# Shaping a nanobody against a marsupial galectin

The starting design is a nanobody (VHH) modelled with its CDR loops and part of its framework against a galectin from Diprotodontia.

Target sequence: MPQNMYIQELDLHHGALIKIKGDILPNASVFKINLGKDQQKLGFHYNARFNYYGDLHTIICNDLSEARWGTEQRERNFPYVKGTTVEICISFEETAYKVTTHDGYEFTFPNRLQLEKLEFASFQGDFNVRKVDFD

Starting nanobody: QVQLVESGGGLVQAGGSLRLSCAASGFTDDNYDMHWYRQAPGKEREWVAAIDMEYGDTHYADSVKGRFTISRDNAKNTVYLQMNSLKPEDTAVYYCNVDTDFFPPAQGHYWGQGTQVTVSS

Predicted starting complex, target first:
């Protein structure tokens, strides 16, 4: 059974790189990466759906503030295969989060909450984290 | 520490109804989503329905919309799946699953053991 990982009291500023290596479970339905101030204020929610809420092989990105989700951004490139090891790199920039996956695909999600610092990260769902590096 | 137990499965004729239950233990608040998935032999697990335990919002897969209703009883930490107008294609093991975005338990994703639903033609 996968365990969620929560990291608090981070001090990541614009230009920080977050590198994640982990294993997608063979029967995965969804995994999630969250970056923000705390569990209730997320500048970047990354939701990789194999089959979840009626979405198939879709990545949904959003932000969360004051108990309200923003407008979803849906990414058509889905680089994940169940039961494989993956690497995901997220660059925290002044105006956006830049995501690069192991297949070389790259996209951005705007920093709509205008966070200056990331203090919280979580890794949840059908994903076993092997390593997280902050540069 | 978190446990999910499904019940209510069985054999039913096409057009019939069944009500599944999923009892959850180990939660201290209602800030989580409960999901139903199903898996037919030789197929991948398929998402069916979800309910937000705090606010009661419901969501359904297109294949079950209008026939299945998910509901909750927060006092018992239990969700129900009312399945009406059942079709042979609904034959599967039904699993409940908990998804916690905001107030995570000590463990990761939680799955029940499953309950078999068989719809004969």
């Amino acid at each position: 059974m996968p365990q969620n990982m929560y990291i608090q009291e981070l001090d990541l500023h614009h230009g920080a790189l977050i590198k994640i290596k982990g294993d997608i479970l063979p029967n995965a339905s969804v995994f999630k990466i969250n970056l923000g101030k705390d569990q209730q204020k997320l500048g970047f929610h990354y939701n990789a759906r194999f089959n979840y809420y009626g979405d198939l092989h879709t990545i949904i990105c959003n932000d969360l503030s004051e108990a309200r989700w923003g407008t979803e951004q849906r990414e058509r490139n889905f680089p994940y295969v169940k039961g494989t090891t993956v690497e995901i790199c997220i660059s925290f920039e002044e105006t956006a989060y830049k995501v690069t996956t192991h297949d070389g695909y790259e996209f951005t999600f705007p920093n709509r909450l205008q966070l200056e610092k990331l203090e919280f990260a979580s890794f949840q769902g059908d994903f076993n984290v092997r390593k997280v590096d902050f540069d | 520490q978190v446990q999910l137990v499904e019940s209510g499965g069985g054999l039913v004729q096409a057009g019939g109804s069944l009500r599944l239950s999923c009892a959850a233990s180990g939660f201290t608040d209602d800030n989580y989503d409960m999901h139903w998935y199903r898996q037919a032999p030789g197929k991948e697990r398929e998402w069916v329905a979800a309910i937000d335990m705090e606010y009661g919002d419901t969501h359904y897969a297109d294949s079950v919309k209008g026939r299945f209703t998910i509901s909750r009883d927060n006092a018992k930490n239990t969700v129900y799946l009312q399945m009406n107008s059942l079709k042979p294609e609904d034959t599967a093991v039904y699993y409940c699953n908990v998804d916690t975005d905001f107030f995570p338990p000590a463990q990761g994703h939680y799955w029940g053991q499953g309950t078999q639903v068989t719809v004969s033609s």

Numbering runs sequentially along each chain, not by an antibody scheme. Binder residues D33, H35, W47, A50 and H59 gather around the target loop carrying Y52 and Y53. In CDR3, D99 and D101 both form salt bridges with target K32, while H109 meets target G125 and D126.

All structures and binding changes here are computed, not measured. Each variant is made from, and compared with, the best design so far, called the baseline.

## CDR3 and the target's tyrosine loop

Does D101R/P104L strengthen or weaken the predicted complex? It weakens it greatly. Binder D101 pairs with target K32 and binder P104 rests on target Y6, but the variant has no reliable placement. Arginine may be repelled by the lysine, though either swap could be responsible.

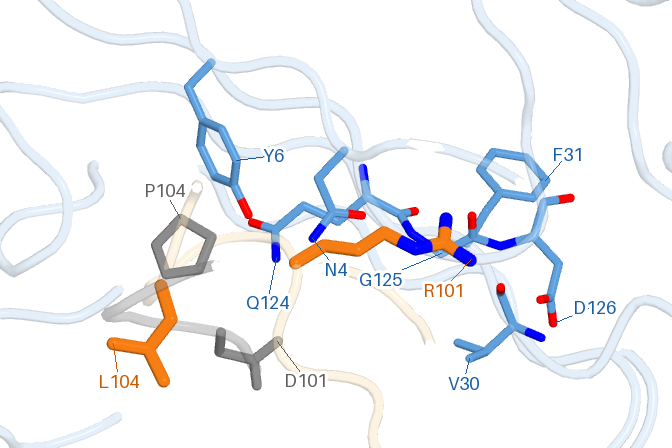
D101R/P104L near target Y6, V30 and Q124, with old side chains gray, new ones orange and target residues blue. The close-ups each come from a single predicted structure, whose polar contacts are dashed; only those that persist from model to model count as bonds in the text.

Would the nanobody be expected to bind better or worse after D33P/G108D? Far worse, and its position becomes uncertain. Proline cannot replace binder D33's hydrogen bond to target Y53, and aspartate adds charge where binder G108 only grazes target N4. Either could also distort its loop.

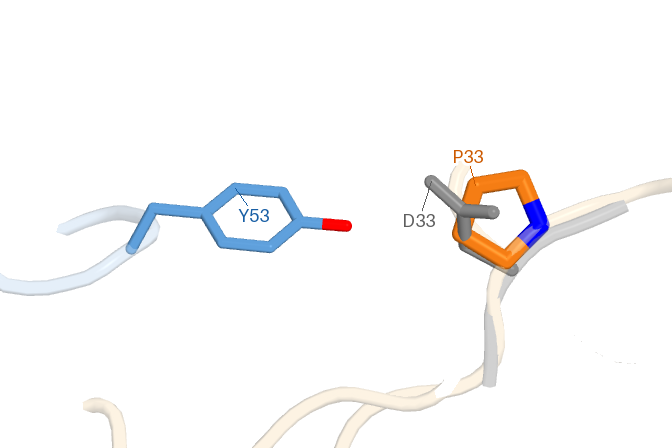
D33P beside target Y53.

If D101S/P104L were built, would it beat the baseline? Probably not; it is predicted to fall far short. Again no dependable pose emerges, so a positive charge at binder position 101 is not needed for the drop. Losing the salt bridge to target K32 may suffice, but the shared P104L is also a suspect.

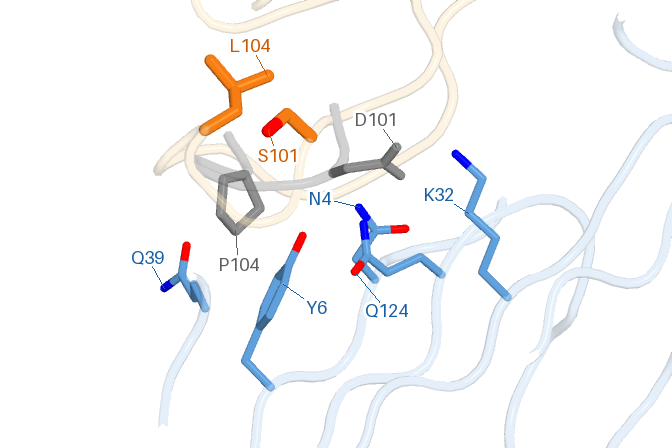
D101S/P104L near target Y6, K32 and Q39.

Does T100S/Q107L strengthen or weaken the modelled complex? It strengthens it, and both swaps enter the baseline. Binder S100 keeps threonine's backbone hydrogen bond to target Q124. Where binder Q107 only brushes target Q3 and N4, leucine lies against target Y6 and Q124. That added packing is a plausible cause, although the swaps are not tested separately.

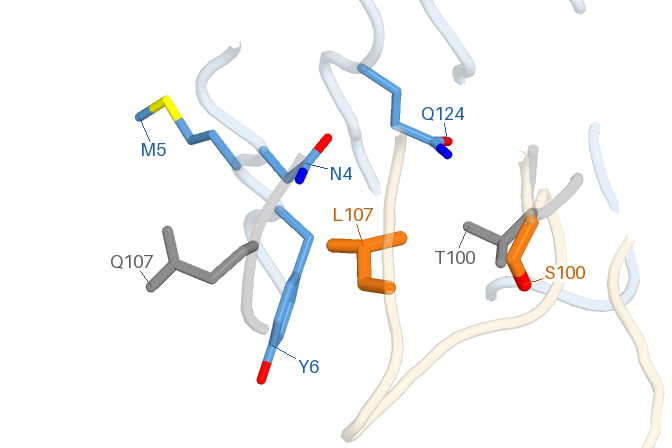
T100S/Q107L near target N4, Y6 and Q124.

Would predicted binding be better or worse after A50I/H109S? Much worse, with no trustworthy pose. Binder A50 sits against target Y53, where isoleucine may be too large. Serine also removes the ring of binder H109, a residue that contacts target N4, G125 and D126.

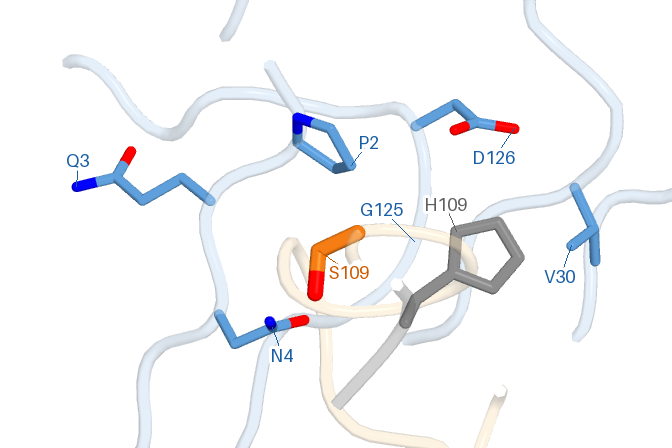
H109S near target N4, G125 and D126.

Assuming H35Y/D101T were made, would it outdo the baseline? Probably not; its computed binding is far weaker. The variant cannot be placed reliably. Tyrosine may crowd the spot where binder H35 meets target Y52 and Y53, while threonine lacks the charge that pairs binder D101 with target K32.

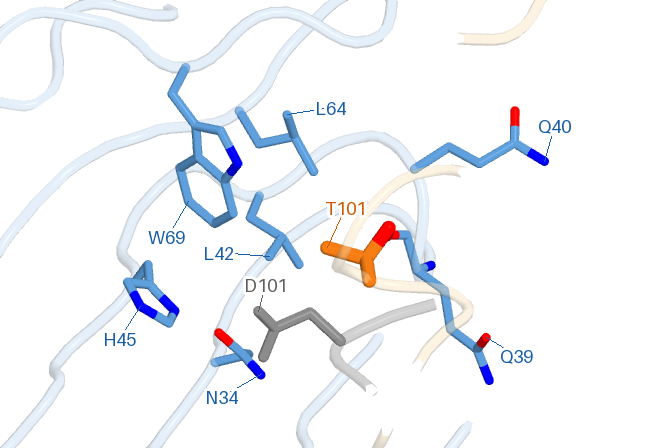
D101T near target N34, H45 and W69.

Does A50D strengthen or weaken the predicted complex? It weakens it sharply, leaving no convincing pose. The binder's small, nonpolar A50 lies against target Y53, and burying a carboxylate there is probably costly. Together with the isoleucine variant, this suggests a tight space.

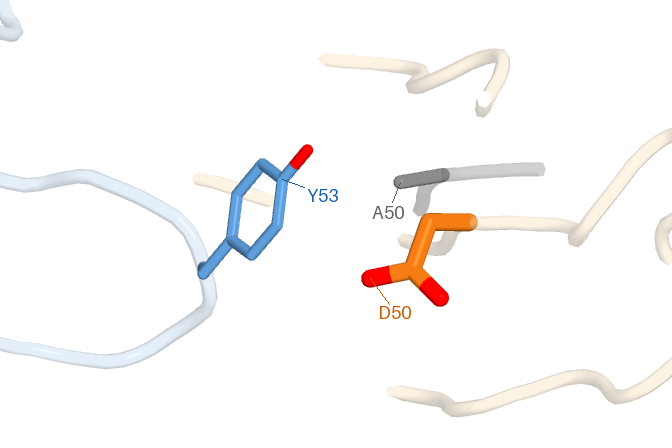
A50D beside target Y53.

## The base and tip of CDR3

Would the nanobody bind better or worse after H109F? Better, by the prediction, and the swap joins the baseline. Binder F109 gives up histidine's hydrogen bond to target D126 but keeps the backbone bond to target N4. Its packing extends from target G125 to P2, V30 and D126, suggesting that this partly nonpolar patch suits a hydrophobic ring.

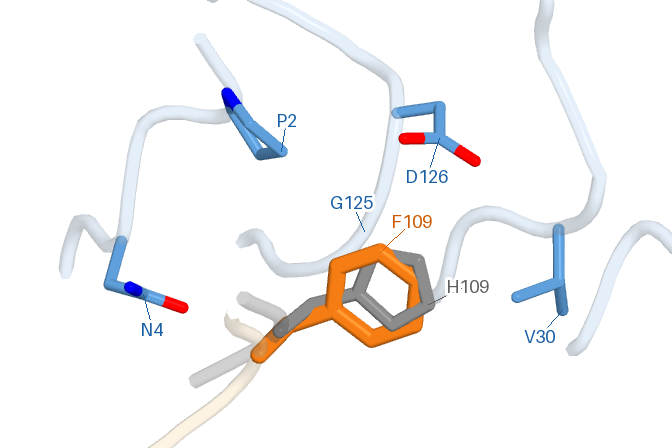
H109F among target P2, V30, G125 and D126.

If F102G/P105G were built, would it beat the baseline? Probably not; they are predicted to be about even, so neither swap is kept. Binder position 102 loses its packing against target L64 and only skims target Q39 and Q40, while binder position 105 has no lasting contact either way. Binder F103 now reaches target A67, which may compensate.

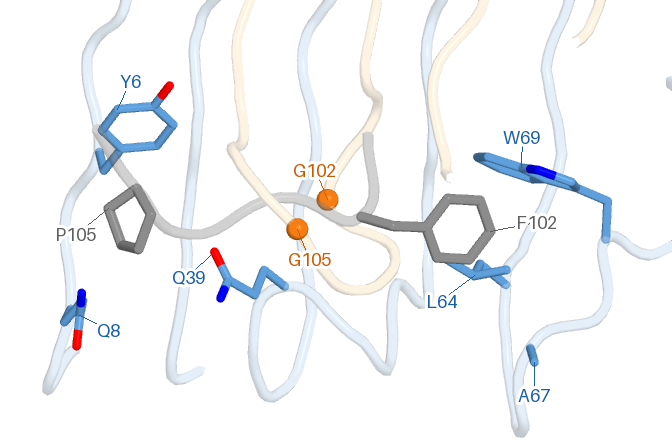
F102G/P105G near target Q39, L64 and A67.

Does D99Y/P105Y strengthen or weaken the modelled complex? It weakens it greatly. Binder Y99 lies against target V30, K32, Y52 and Q124, but lacks aspartate's salt bridge to K32 and hydrogen bond to Y52. Binder Y105 hardly reaches target Q39, and framework R45 and W111 lose contacts with target N27 and S29. New packing seems a poor substitute for the charge pair, though both swaps may contribute.

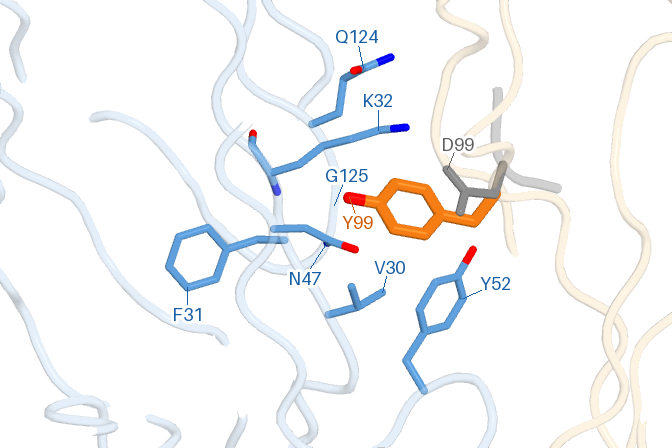
D99Y among target V30, K32, Y52 and Q124.

Would predicted binding be better or worse after P104G? Neither; it should be similar, and the baseline stands. Binder P104 by now only grazes target Q39, whereas glycine forms a backbone hydrogen bond to it. Binder F102 and L107 also gain contacts with target W69 and Y6. The contacts do not explain why these additions bring no benefit.

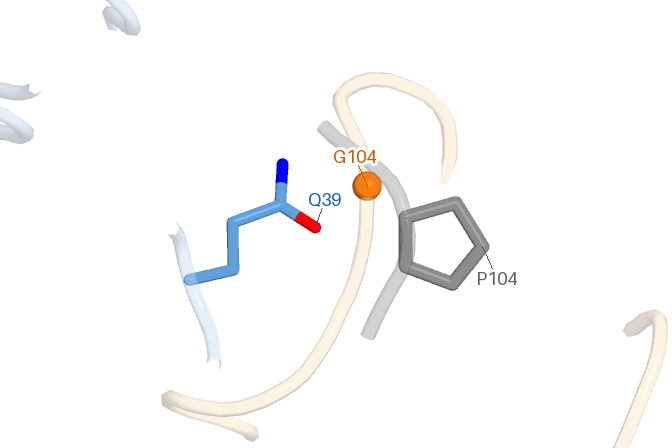
P104G beside target Q39.

Assuming D99M/D101Y were made, would it outdo the baseline? Probably not; it is expected to fall far short. Both binder aspartates that pair with target K32 are gone, and no reliable pose remains. Bulky neutral side chains presumably leave that lysine without a countercharge.

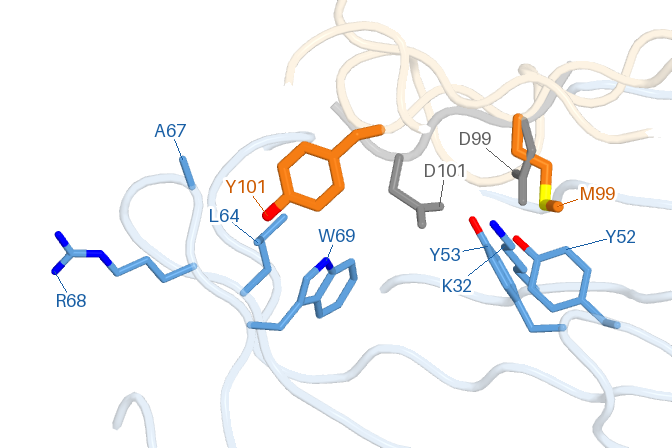
D99M/D101Y near target K32, Y52 and W69.

Does F103G/P105G strengthen or weaken the predicted complex? It strengthens it, and both swaps are carried forward. Beforehand, binder F103 scarcely meets target Q39 and binder P105 has no steady partner. Both glycines hydrogen-bond to that glutamine through their backbones. Binder D101 gains packing against target K32 and H45, as does binder F102 against target W69, though binder D99 loses its packing against target Y52. A more flexible tip may settle closer, but the credit belongs to the pair.

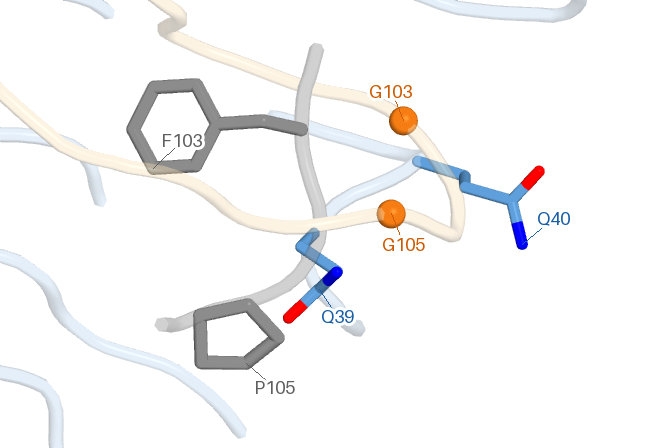
F103G/P105G beside target Q39 and Q40.

## Rings against the target's loops

Would the nanobody be expected to bind better or worse after H35Y/H59I? Far worse. Binder Y35 keeps histidine's contacts with target Y52 and Y53 and adds a hydrogen bond to Y52, but binder I59 largely loses touch with Y53. Binder D33 loses its hydrogen bond to that tyrosine, and binder W47 and D101 lose packing against target N51 and H45. The swaps seem to disturb a close fit.

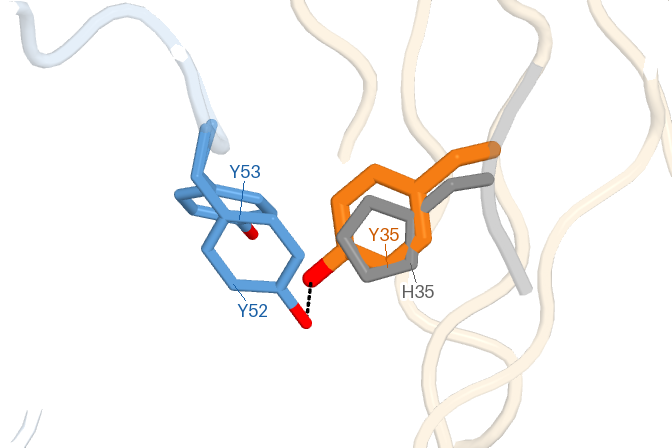
H35Y beside target Y52 and Y53.

If F109H were built, would it beat the baseline? Probably not; predicted binding is weaker, so phenylalanine stays. Histidine regains the hydrogen bond to target D126 but loses packing against target V30 and D126. Added contacts from binder D99 and Y110 to target Y52 and N4 apparently do not make up for this.

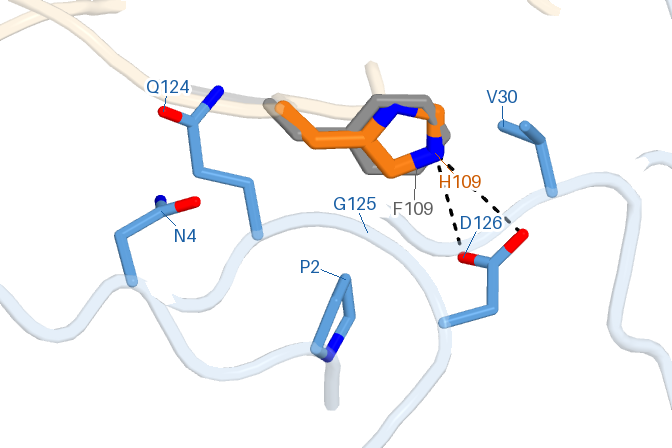
F109H among target P2, V30, G125 and D126.

## The whole interface

The best design carries T100S/F103G/P105G/Q107L/H109F. It has a confidently modelled interface and is predicted to bind far better than the start.

Final nanobody: QVQLVESGGGLVQAGGSLRLSCAASGFTDDNYDMHWYRQAPGKEREWVAAIDMEYGDTHYADSVKGRFTISRDNAKNTVYLQMNSLKPEDTAVYYCNVDSDFGPGALGFYWGQGTQVTVSS

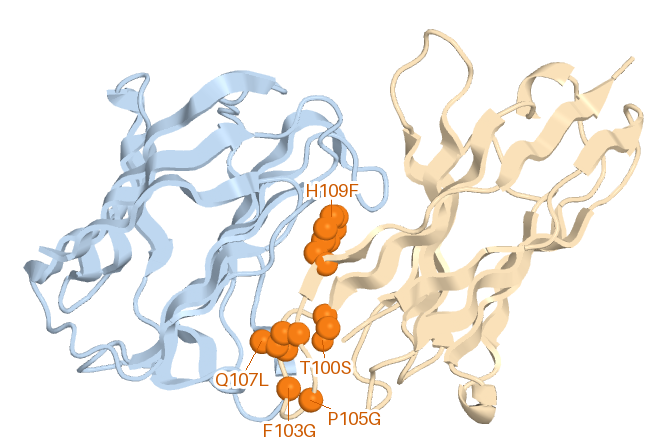
The final complex, with the target pale blue, the binder pale orange and the changed side chains as orange spheres.

The predictions favor a binder with aspartates at 99 and 101 facing target K32, although neither is ever swapped alone. Around target Y52 and Y53, they favor keeping binder D33, H35, H59 and a small, uncharged residue at 50.

The clearest single gain is a hydrophobic ring at binder position 109, covering target P2 and V30. Binder L107 with S100 is favored as a pair, as are glycines at 103 and 105, which offer their backbones to target Q39.

The predictions argue against removing the acids beside target K32, and against adding bulk or charge beside the target's two tyrosines. An extra hydrogen bond is not enough when it comes at the cost of the surrounding fit.